The starting design was a 65-residue minibinder that lay across the strands and adjoining loops of its target, the gliding motility lipoprotein GldH from Bacteroidota. All structures and effects on binding described here were computed, and none was tested experimentally.

Target sequence: MYMKIWNTLGFIAFVAILFTSCDSGRVFDDNKTIVNDAWYFKNTVPFEVQVTDTNALYNIYVNVRINSDYKYSNIFMWLNTTNPEKKTDQRRIEIRLADEGGKWLGNGLGDIYDYQFPVFQKIKFPNSGFYRFELEQNMRDDTLMNVKAVGVRLEKAVE

Starting binder: MEGYTQEDADEVAARRGLKYTKTQRLKERLDELARRNPNAVMALYFPDDDDEEELEAAVEALAAQ

Co-folded model of the target and the binder:
């Protein structure tokens, strides 16, 4: 009776492994919803990524999803990176969201616009281990409205 | 539609007690230059590894390419 359940679990695990082989470049791509589209500046959004290959080249992107009621043409953010040795590097990034005419530059669907901004390209990690990335908004509004989600993507670089 | 300037972002950071250092500005300049150069290979630097003169020289070298 219980022997047949074991075969089903083995098949499911095997199928999951096959699906992961279809994205040979992606290491990590995660997005977190901003509650009520209201991004308070003290609400740092964390992501944790395991890096094992210090000889590989990586691309790192910041993802932003806004709705069309967002009131600025750009967004300043901090990307805080904490290495396995608990040392933190802070980088301020600027993402241009609209052109001079007010046209949204992101990938749009309805009133939602997605951006994937290359922060680092062809970069090596100095040490293996868990890296923590944290996103923090740097706009004048203490609570920045109309930001629906933010994220981090890590992929192996391909020439 | 209004956009923030780098000076606006500096004022916000200062109001919130965030230190924006010369080495951070240099590293951000390197990242910008590297994004425009398909041959650039960079590494992450953390506070103990920062060398302002080395970063200045790297910015100058990459900008000349």
């Amino acid at each position: 009776m219980y022997m047949k359940i074991w075969n089903t679990l083995g098949f499911i695990a095997f199928v999951a492994i096959l699906f992961t082989s279809c994205d040979s470049g992606r290491v990590f791509d995660d997005n977190k919803t901003i509650v009520n589209d209201a991004w308070y500046f003290k609400n740092t959004v964390p992501f944790e990524v395991q890096v094992t290959d210090t000889n590989a080249l990586y691309n790192i992107y910041v993802n932003v999803r806004i709705n069309s009621d967002y009131k600025y043409s750009n967004i300043f953010m901090w990307l805080n990176t904490t290495n396995p040795e608990k040392k933190t590097d802070q980088r301020r990034i600027e993402i241009r969201l609209a052109d001079e005419g007010g046209k949204w530059l992101g990938n749009g669907l309805g009133d939602i616009y997605d951006y994937q901004f290359p922060v680092f390209q062809k970069i090596k990690f100095p040490n293996s281990g868990f890296y923590r990335f944290e996103l923090e908004q740097n706009m004048r509004d203490d609570t920045l409205m109309n930001v629906k989600a933010v994220g981090v993507r890590l992929e192996k670089a391909v020439e | 539609m209004e956009g923030y300037t780098q000076e606006d972002a500096d004022e916000v950071a200062a109001r919130r007690g965030l230190k924006y250092t010369k080495t951070q500005r240099l590293k951000e300049r390197l990242d910008e230059l590297a994004r425009r150069n398909p041959n650039a290979v960079m590494a992450l630097y953390f506070p103990d590894d920062d060398d302002e003169e080395e970063l200045e020289a790297a910015v100058e070298a990459l900008a000349a390419q």

The binder's opening loop rested against target Tyr72 and Ser73, and its first helix ran past target Phe76, Arg92 and the loop from Asn138 to Asp142. Its second helix crossed target Asp89 to Arg92. The following loop paired with the target backbone at Lys122 and Lys124 and placed binder Leu44 and Phe46 against the surface. Each mutant carried binder swaps made in the parent sequence, the best design at that point.

## Mutant 1: positions 16, 41 and 44

Swapping arginine 16 to histidine, valine 41 to leucine and leucine 44 to phenylalanine made binding less likely, by the model. The larger hydrophobic residues reached more of the target, but His16 lost the arginine's salt bridge to target Asp142 and its hydrogen bonds nearby. That loss may have outweighed the added packing.

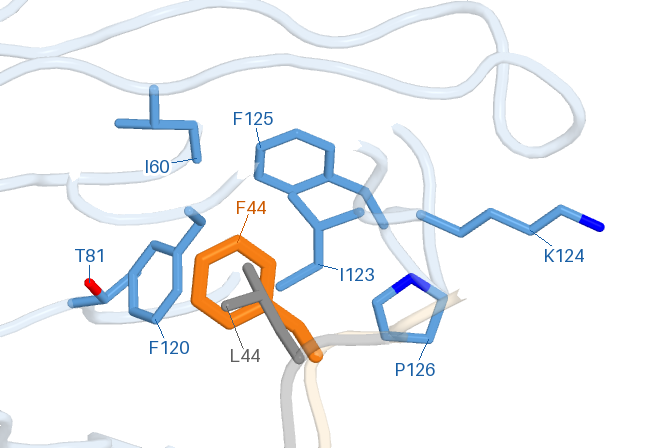
Leucine 44 (gray) to phenylalanine (orange), with target residues including Phe120, Ile123 and Phe125 in blue. Throughout, dashed lines are the polar contacts of just the one model drawn; the description keeps to bonds found in a majority of the models.

## Mutant 2: positions 1, 9 and 15

With methionine 1 to tryptophan, alanine 9 to aspartate and arginine 15 to glutamine, the model judged the design less likely to bind. Trp1 lost target Tyr72 and Trp104, Asp9 traded packing against target Phe76 for a salt bridge to Arg140, and Gln15 only grazed the target. The cost could not be assigned to one swap.

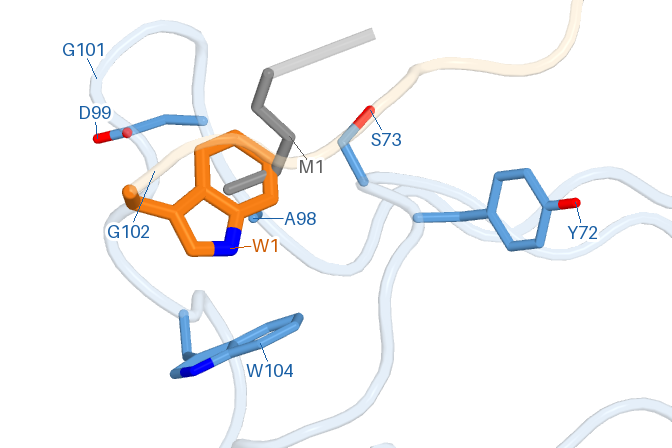
Methionine 1 to tryptophan near target Tyr72, Ala98 and Trp104, with the old binder laid onto the new pose.

## Mutant 3: position 12

Valine 12 to methionine lowered the modeled likelihood of binding. Valine had fitted against target Asn138, Met139 and Arg140, whereas methionine kept only Arg140, and binder Arg15 lost its polar bonds to that loop. A compact, branched side chain probably let the helix sit more snugly.

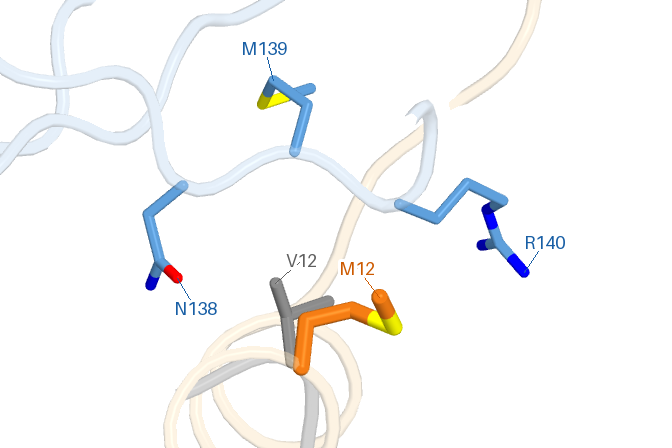
Valine 12 to methionine, beside target Asn138, Met139 and Arg140.

## Mutant 4: positions 2, 28 and 40

Glutamate 2 to proline, glutamate 28 to aspartate and alanine 40 to arginine left binding about as likely in the model, and were not kept. Pro2 preserved the backbone hydrogen bond to target Ser73 and added packing against Tyr72. The shorter Asp28 nearly lost touch with target Arg91 and Arg92, while Arg40 stayed peripheral. These changes were apparently minor or offsetting.

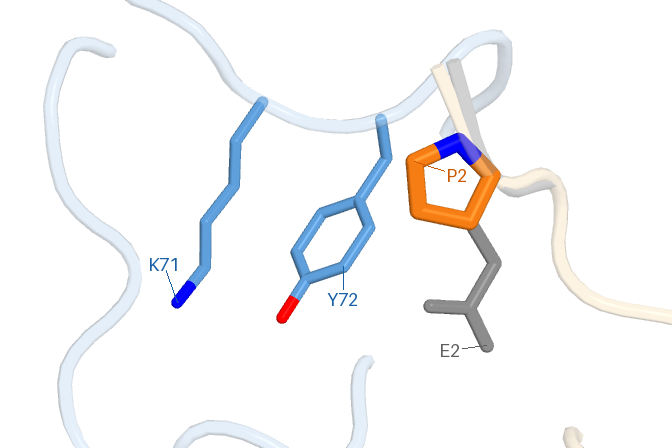
Glutamate 2 to proline, beside target Lys71 and Tyr72.

## Mutant 5: position 20

Tyrosine 20 to arginine made no appreciable difference to predicted binding, so the parent sequence stood. Arginine lay against target Trp78 and Arg92 as tyrosine had. Its flat guanidinium group may have stood in for the ring, despite bringing positive charge close to Arg92.

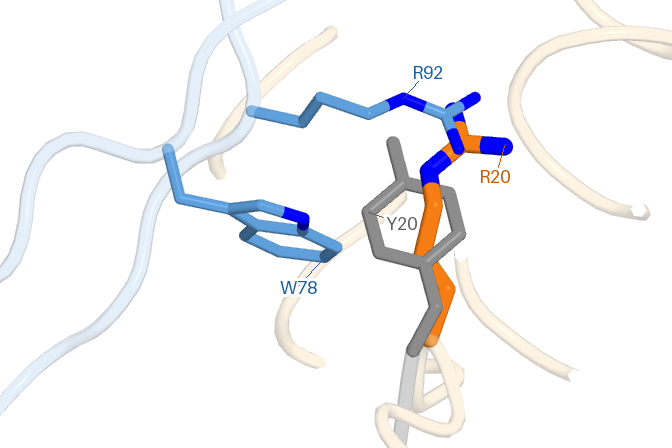
Tyrosine 20 to arginine, with target Trp78 and Arg92.

## Mutant 6: position 16

Made alone, the swap of arginine 16 to histidine gave a design less likely to bind, by the model. Histidine still touched target Phe41, but the salt bridge to Asp142 and the surrounding hydrogen bonds disappeared. Short and mostly uncharged, it seemed a poor partner for this acidic loop, and could have accounted for the first mutant's decline.

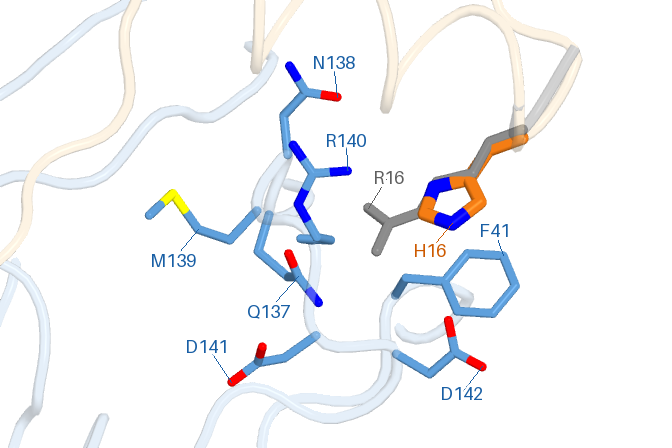
Arginine 16 to histidine, with target Phe41 and Gln137 through Asp142.

## Mutant 7: position 27

Binding became less likely in the model after swapping lysine 27 to glutamine. Packing against target Arg91 survived and the like-charge pairing with it was relieved, but the salt bridge to target Asp89 was lost. The attraction was apparently worth more than the repulsion cost.

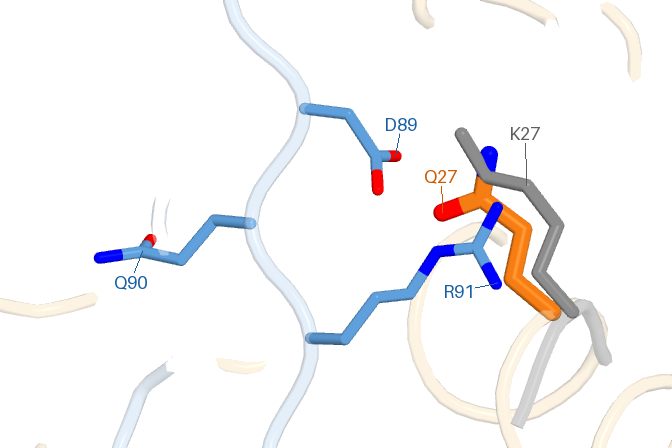
Lysine 27 to glutamine, beside target Asp89, Gln90 and Arg91.

## Mutant 8: positions 4, 35 and 42

A mutant combining tyrosine 4 to tryptophan, arginine 35 to isoleucine and methionine 42 to phenylalanine was predicted to be less likely to bind. Each position gave up hydrogen bonding to the target backbone: Trp4 at Arg140, Ile35 at Pro118 and Val119, and Phe42 at Lys122. Ile35 also lost packing against target Phe117 and Pro118, making it a plausible but unisolated cause.

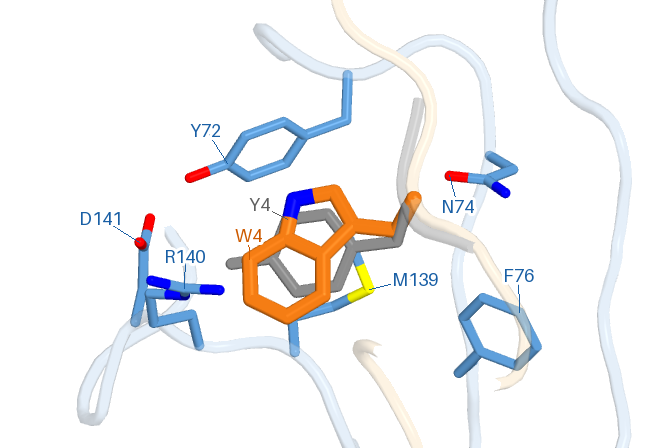
Tyrosine 4 to tryptophan, among target Tyr72, Phe76, Met139 and Arg140.

## Mutant 9: positions 28 and 42

Swapping glutamate 28 to tyrosine and methionine 42 to arginine made binding more likely, by the model, and both entered the parent sequence. Tyr28 lay against target Arg92 without glutamate's hydrogen bond to its backbone. Arg42 kept the backbone pairing with target Lys122 and Lys124, but lost packing against Ile123 and approached the like-charged Arg91. The contacts did not explain the gain.

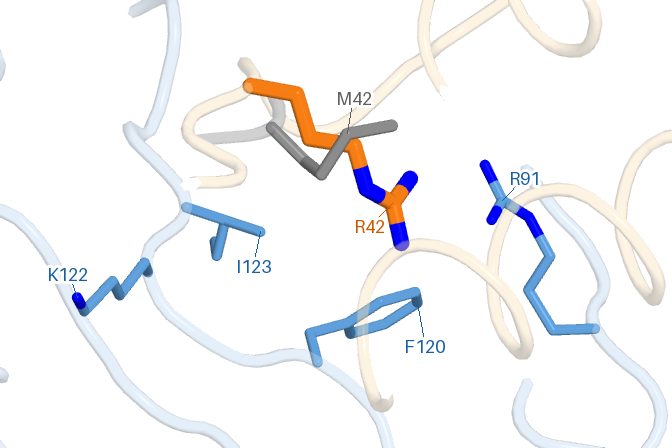
Methionine 42 to arginine, near target Arg91, Phe120, Lys122 and Ile123.

## Mutant 10: position 24

Glutamine 24 to aspartate raised the modeled likelihood of binding and was carried forward. In the parent sequence, glutamine had only brushed target Gln90, whereas aspartate formed a hydrogen bond with it. Negative charge may also have suited a target strand bearing Arg91 and Arg92.

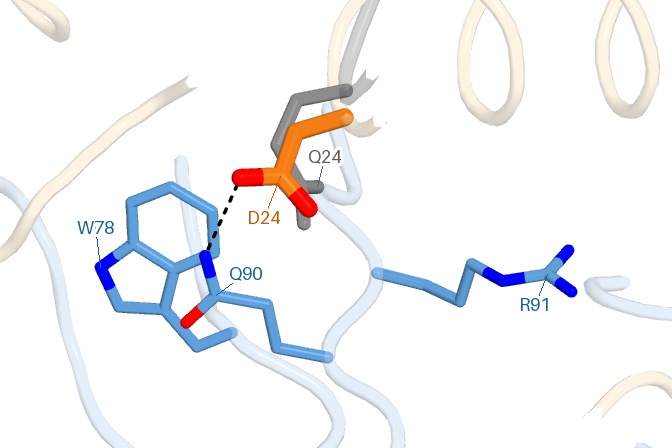
Glutamine 24 to aspartate, with target Trp78, Gln90 and Arg91.

## Mutant 11: positions 6 and 13

Together, glutamine 6 to glutamate and alanine 13 to leucine left the design less likely to bind in the model. Glutamine had hydrogen-bonded to both target Arg92 and Glu94. Glutamate formed a salt bridge with Arg92 but lost Glu94, which it may have repelled. New packing between binder Leu13 and target Trp78 did not rescue the pair.

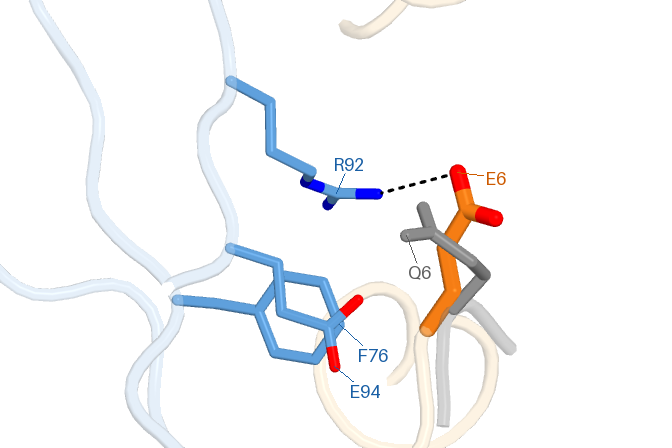
Glutamine 6 to glutamate, beside target Phe76, Arg92 and Glu94.

## Mutant 12: positions 3, 13 and 47

With glycine 3 to aspartate, alanine 13 to leucine and proline 47 to tyrosine, the model judged binding more likely, and all three were kept. Asp3 gained a hydrogen bond to target Ser73 and a salt bridge to Arg96, while Leu13 and Tyr47 made only glancing contact. Asp3 was therefore a plausible contributor, though never tested alone. The gain came despite binder Arg16 losing hydrogen bonds to the target backbone.

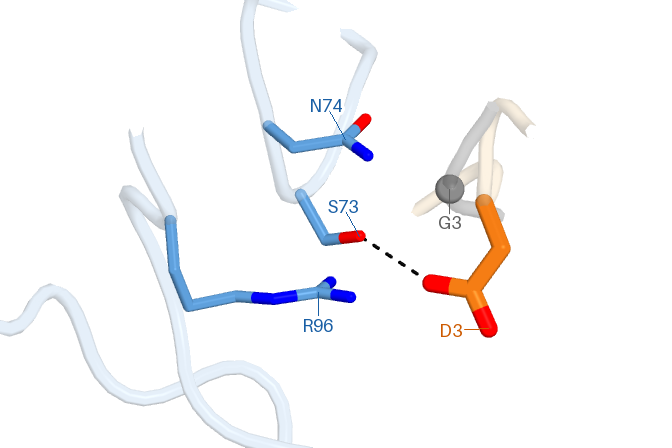
Glycine 3 to aspartate, with target Ser73, Asn74 and Arg96.

## Mutant 13: positions 8, 41 and 46

Aspartate 8 to tryptophan, valine 41 to histidine and phenylalanine 46 to tyrosine made binding far less likely, by the model. Trp8 replaced the salt bridge to target Arg140 with packing, His41 withdrew from target Leu57, and Tyr46 lost target Thr82 and Lys87. Disturbances at several separate sites may have added up.

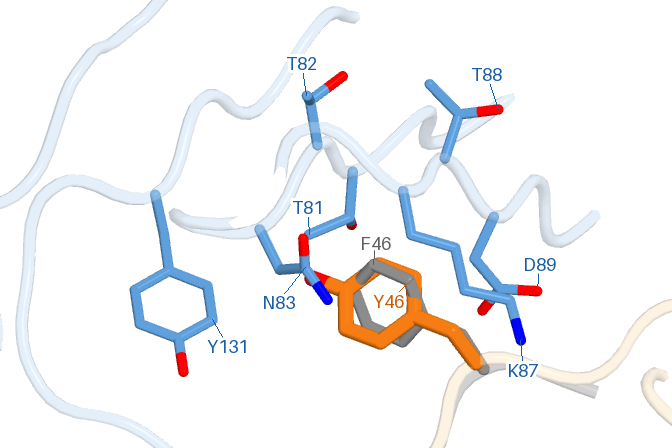
Phenylalanine 46 to tyrosine, near target Thr81, Asn83, Lys87 and Tyr131.

## Mutant 14: position 10

After the swap of aspartate 10 to alanine, the predicted likelihood of binding fell sharply. The salt bridge to target Arg92 vanished, alanine found no lasting contact, and binder Gln6 also lost its hydrogen bond to Arg92. The aspartate probably held that arginine in position for neighboring binder residues.

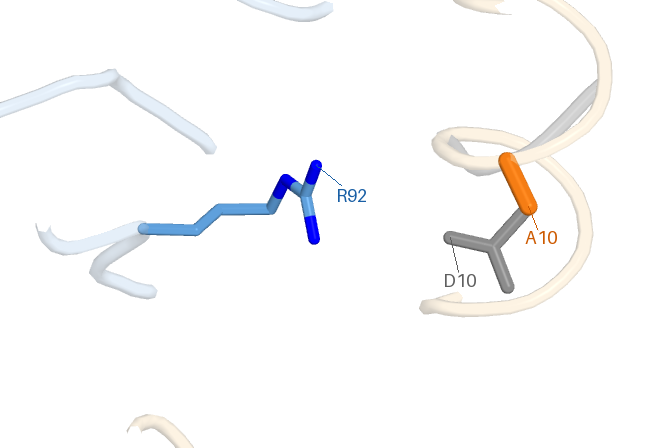
Aspartate 10 to alanine, with target Arg92.

## Mutant 15: position 4

Tyrosine 4 to leucine left the design about equally likely to bind in the model, and tyrosine was retained. Leucine preserved the packing against target Tyr72, Phe76, Met139 and Arg140 without tyrosine's hydrogen bonds to the target backbone. Hydrophobic filling seemed to matter more than the hydroxyl, although new contacts from binder Ala9 and Leu13 may have compensated.

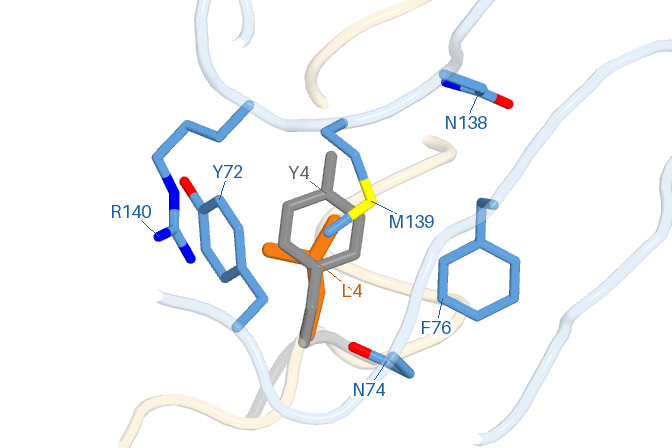
Tyrosine 4 to leucine, among target Tyr72, Phe76, Met139 and Arg140.

## Mutant 16: position 16

Swapping arginine 16 to glutamate produced a design far less likely to bind, by the model. Contact with target Phe41 persisted, but the salt bridge to Asp142 did not. Together with the histidine result, this suggested a need for positive charge: removing it hurt, and reversing it near target Asp141 and Asp142 probably added repulsion.

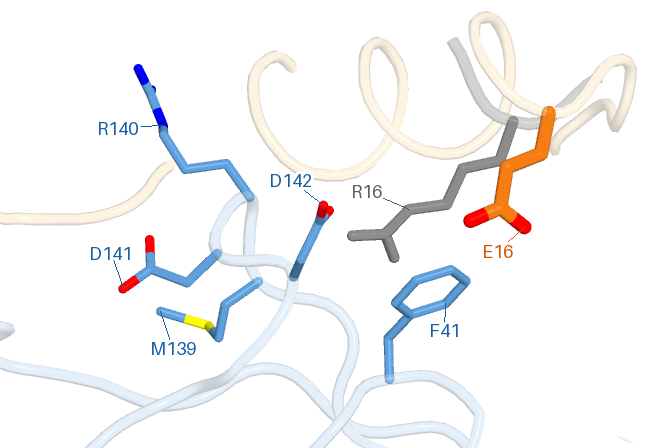
Arginine 16 to glutamate, with target Phe41 and Met139 through Asp142.

## Mutant 17: positions 25 and 28

Arginine 25 to proline with tyrosine 28 to glutamate made binding far less likely in the model, which could no longer place the binder reliably. Arg25 had made no lasting target contact, and Tyr28 had rested against target Arg92. Because earlier designs had accommodated Glu28, the likelier cause was proline disrupting the second helix, though the swaps were not separated.

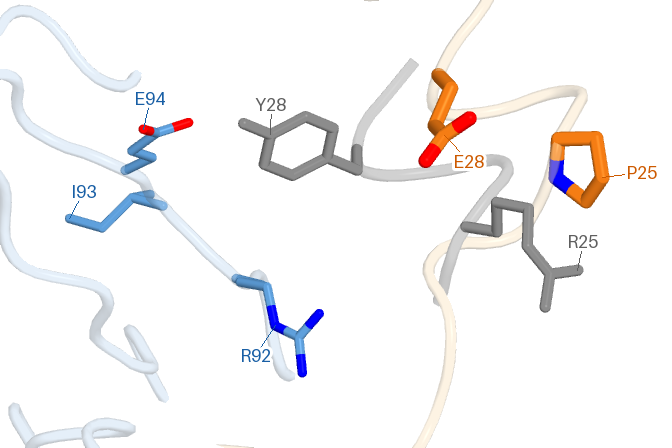
Tyrosine 28 to glutamate and arginine 25 to proline, with target Arg92, Ile93 and Glu94 and the mutant laid onto the earlier design's pose.

## The final design and the target's preferences

The best design was mutant 12, which the model found far more likely to bind than the start, with a confidently predicted interface. It had acquired Asp3, Leu13, Asp24, Tyr28, Arg42 and Tyr47.

Final binder: MEDYTQEDADEVLARRGLKYTKTDRLKYRLDELARRNPNAVRALYFYDDDDEEELEAAVEALAAQ

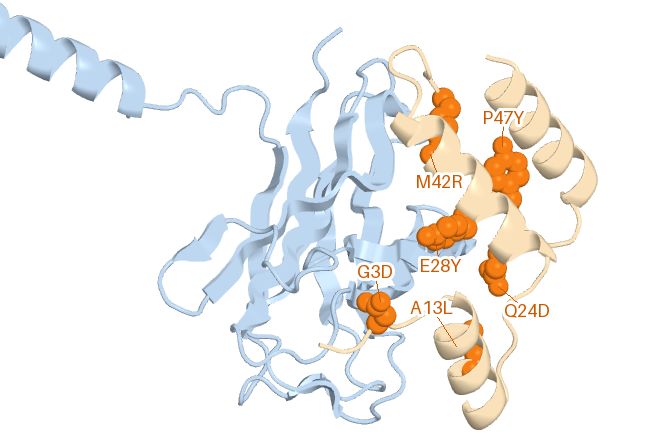
The final complex, with the target pale blue, the binder pale orange and side chains differing from the start as orange spheres.

The predictions favored a binder whose charges matched each local patch of GldH. Single swaps gave the clearest support, pointing to an acid at binder position 10 for target Arg92, aspartate at 24 for Gln90, arginine at 16 for Asp142 and lysine at 27 for Asp89. Acids at binder positions 3 and 8, facing target Arg96 and Arg140, had support only from combined swaps.

Around these polar contacts, the model favored compact valine at binder position 12 and accepted tyrosine or leucine at 4 and tyrosine or arginine at 20. Every retained design kept binder Leu44 and Phe46 and the backbone pairing with target Lys122 and Lys124. The predictions argued against removing or reversing the matched charges, adding bulk at the expense of existing contacts and, more tentatively, placing proline within the second helix.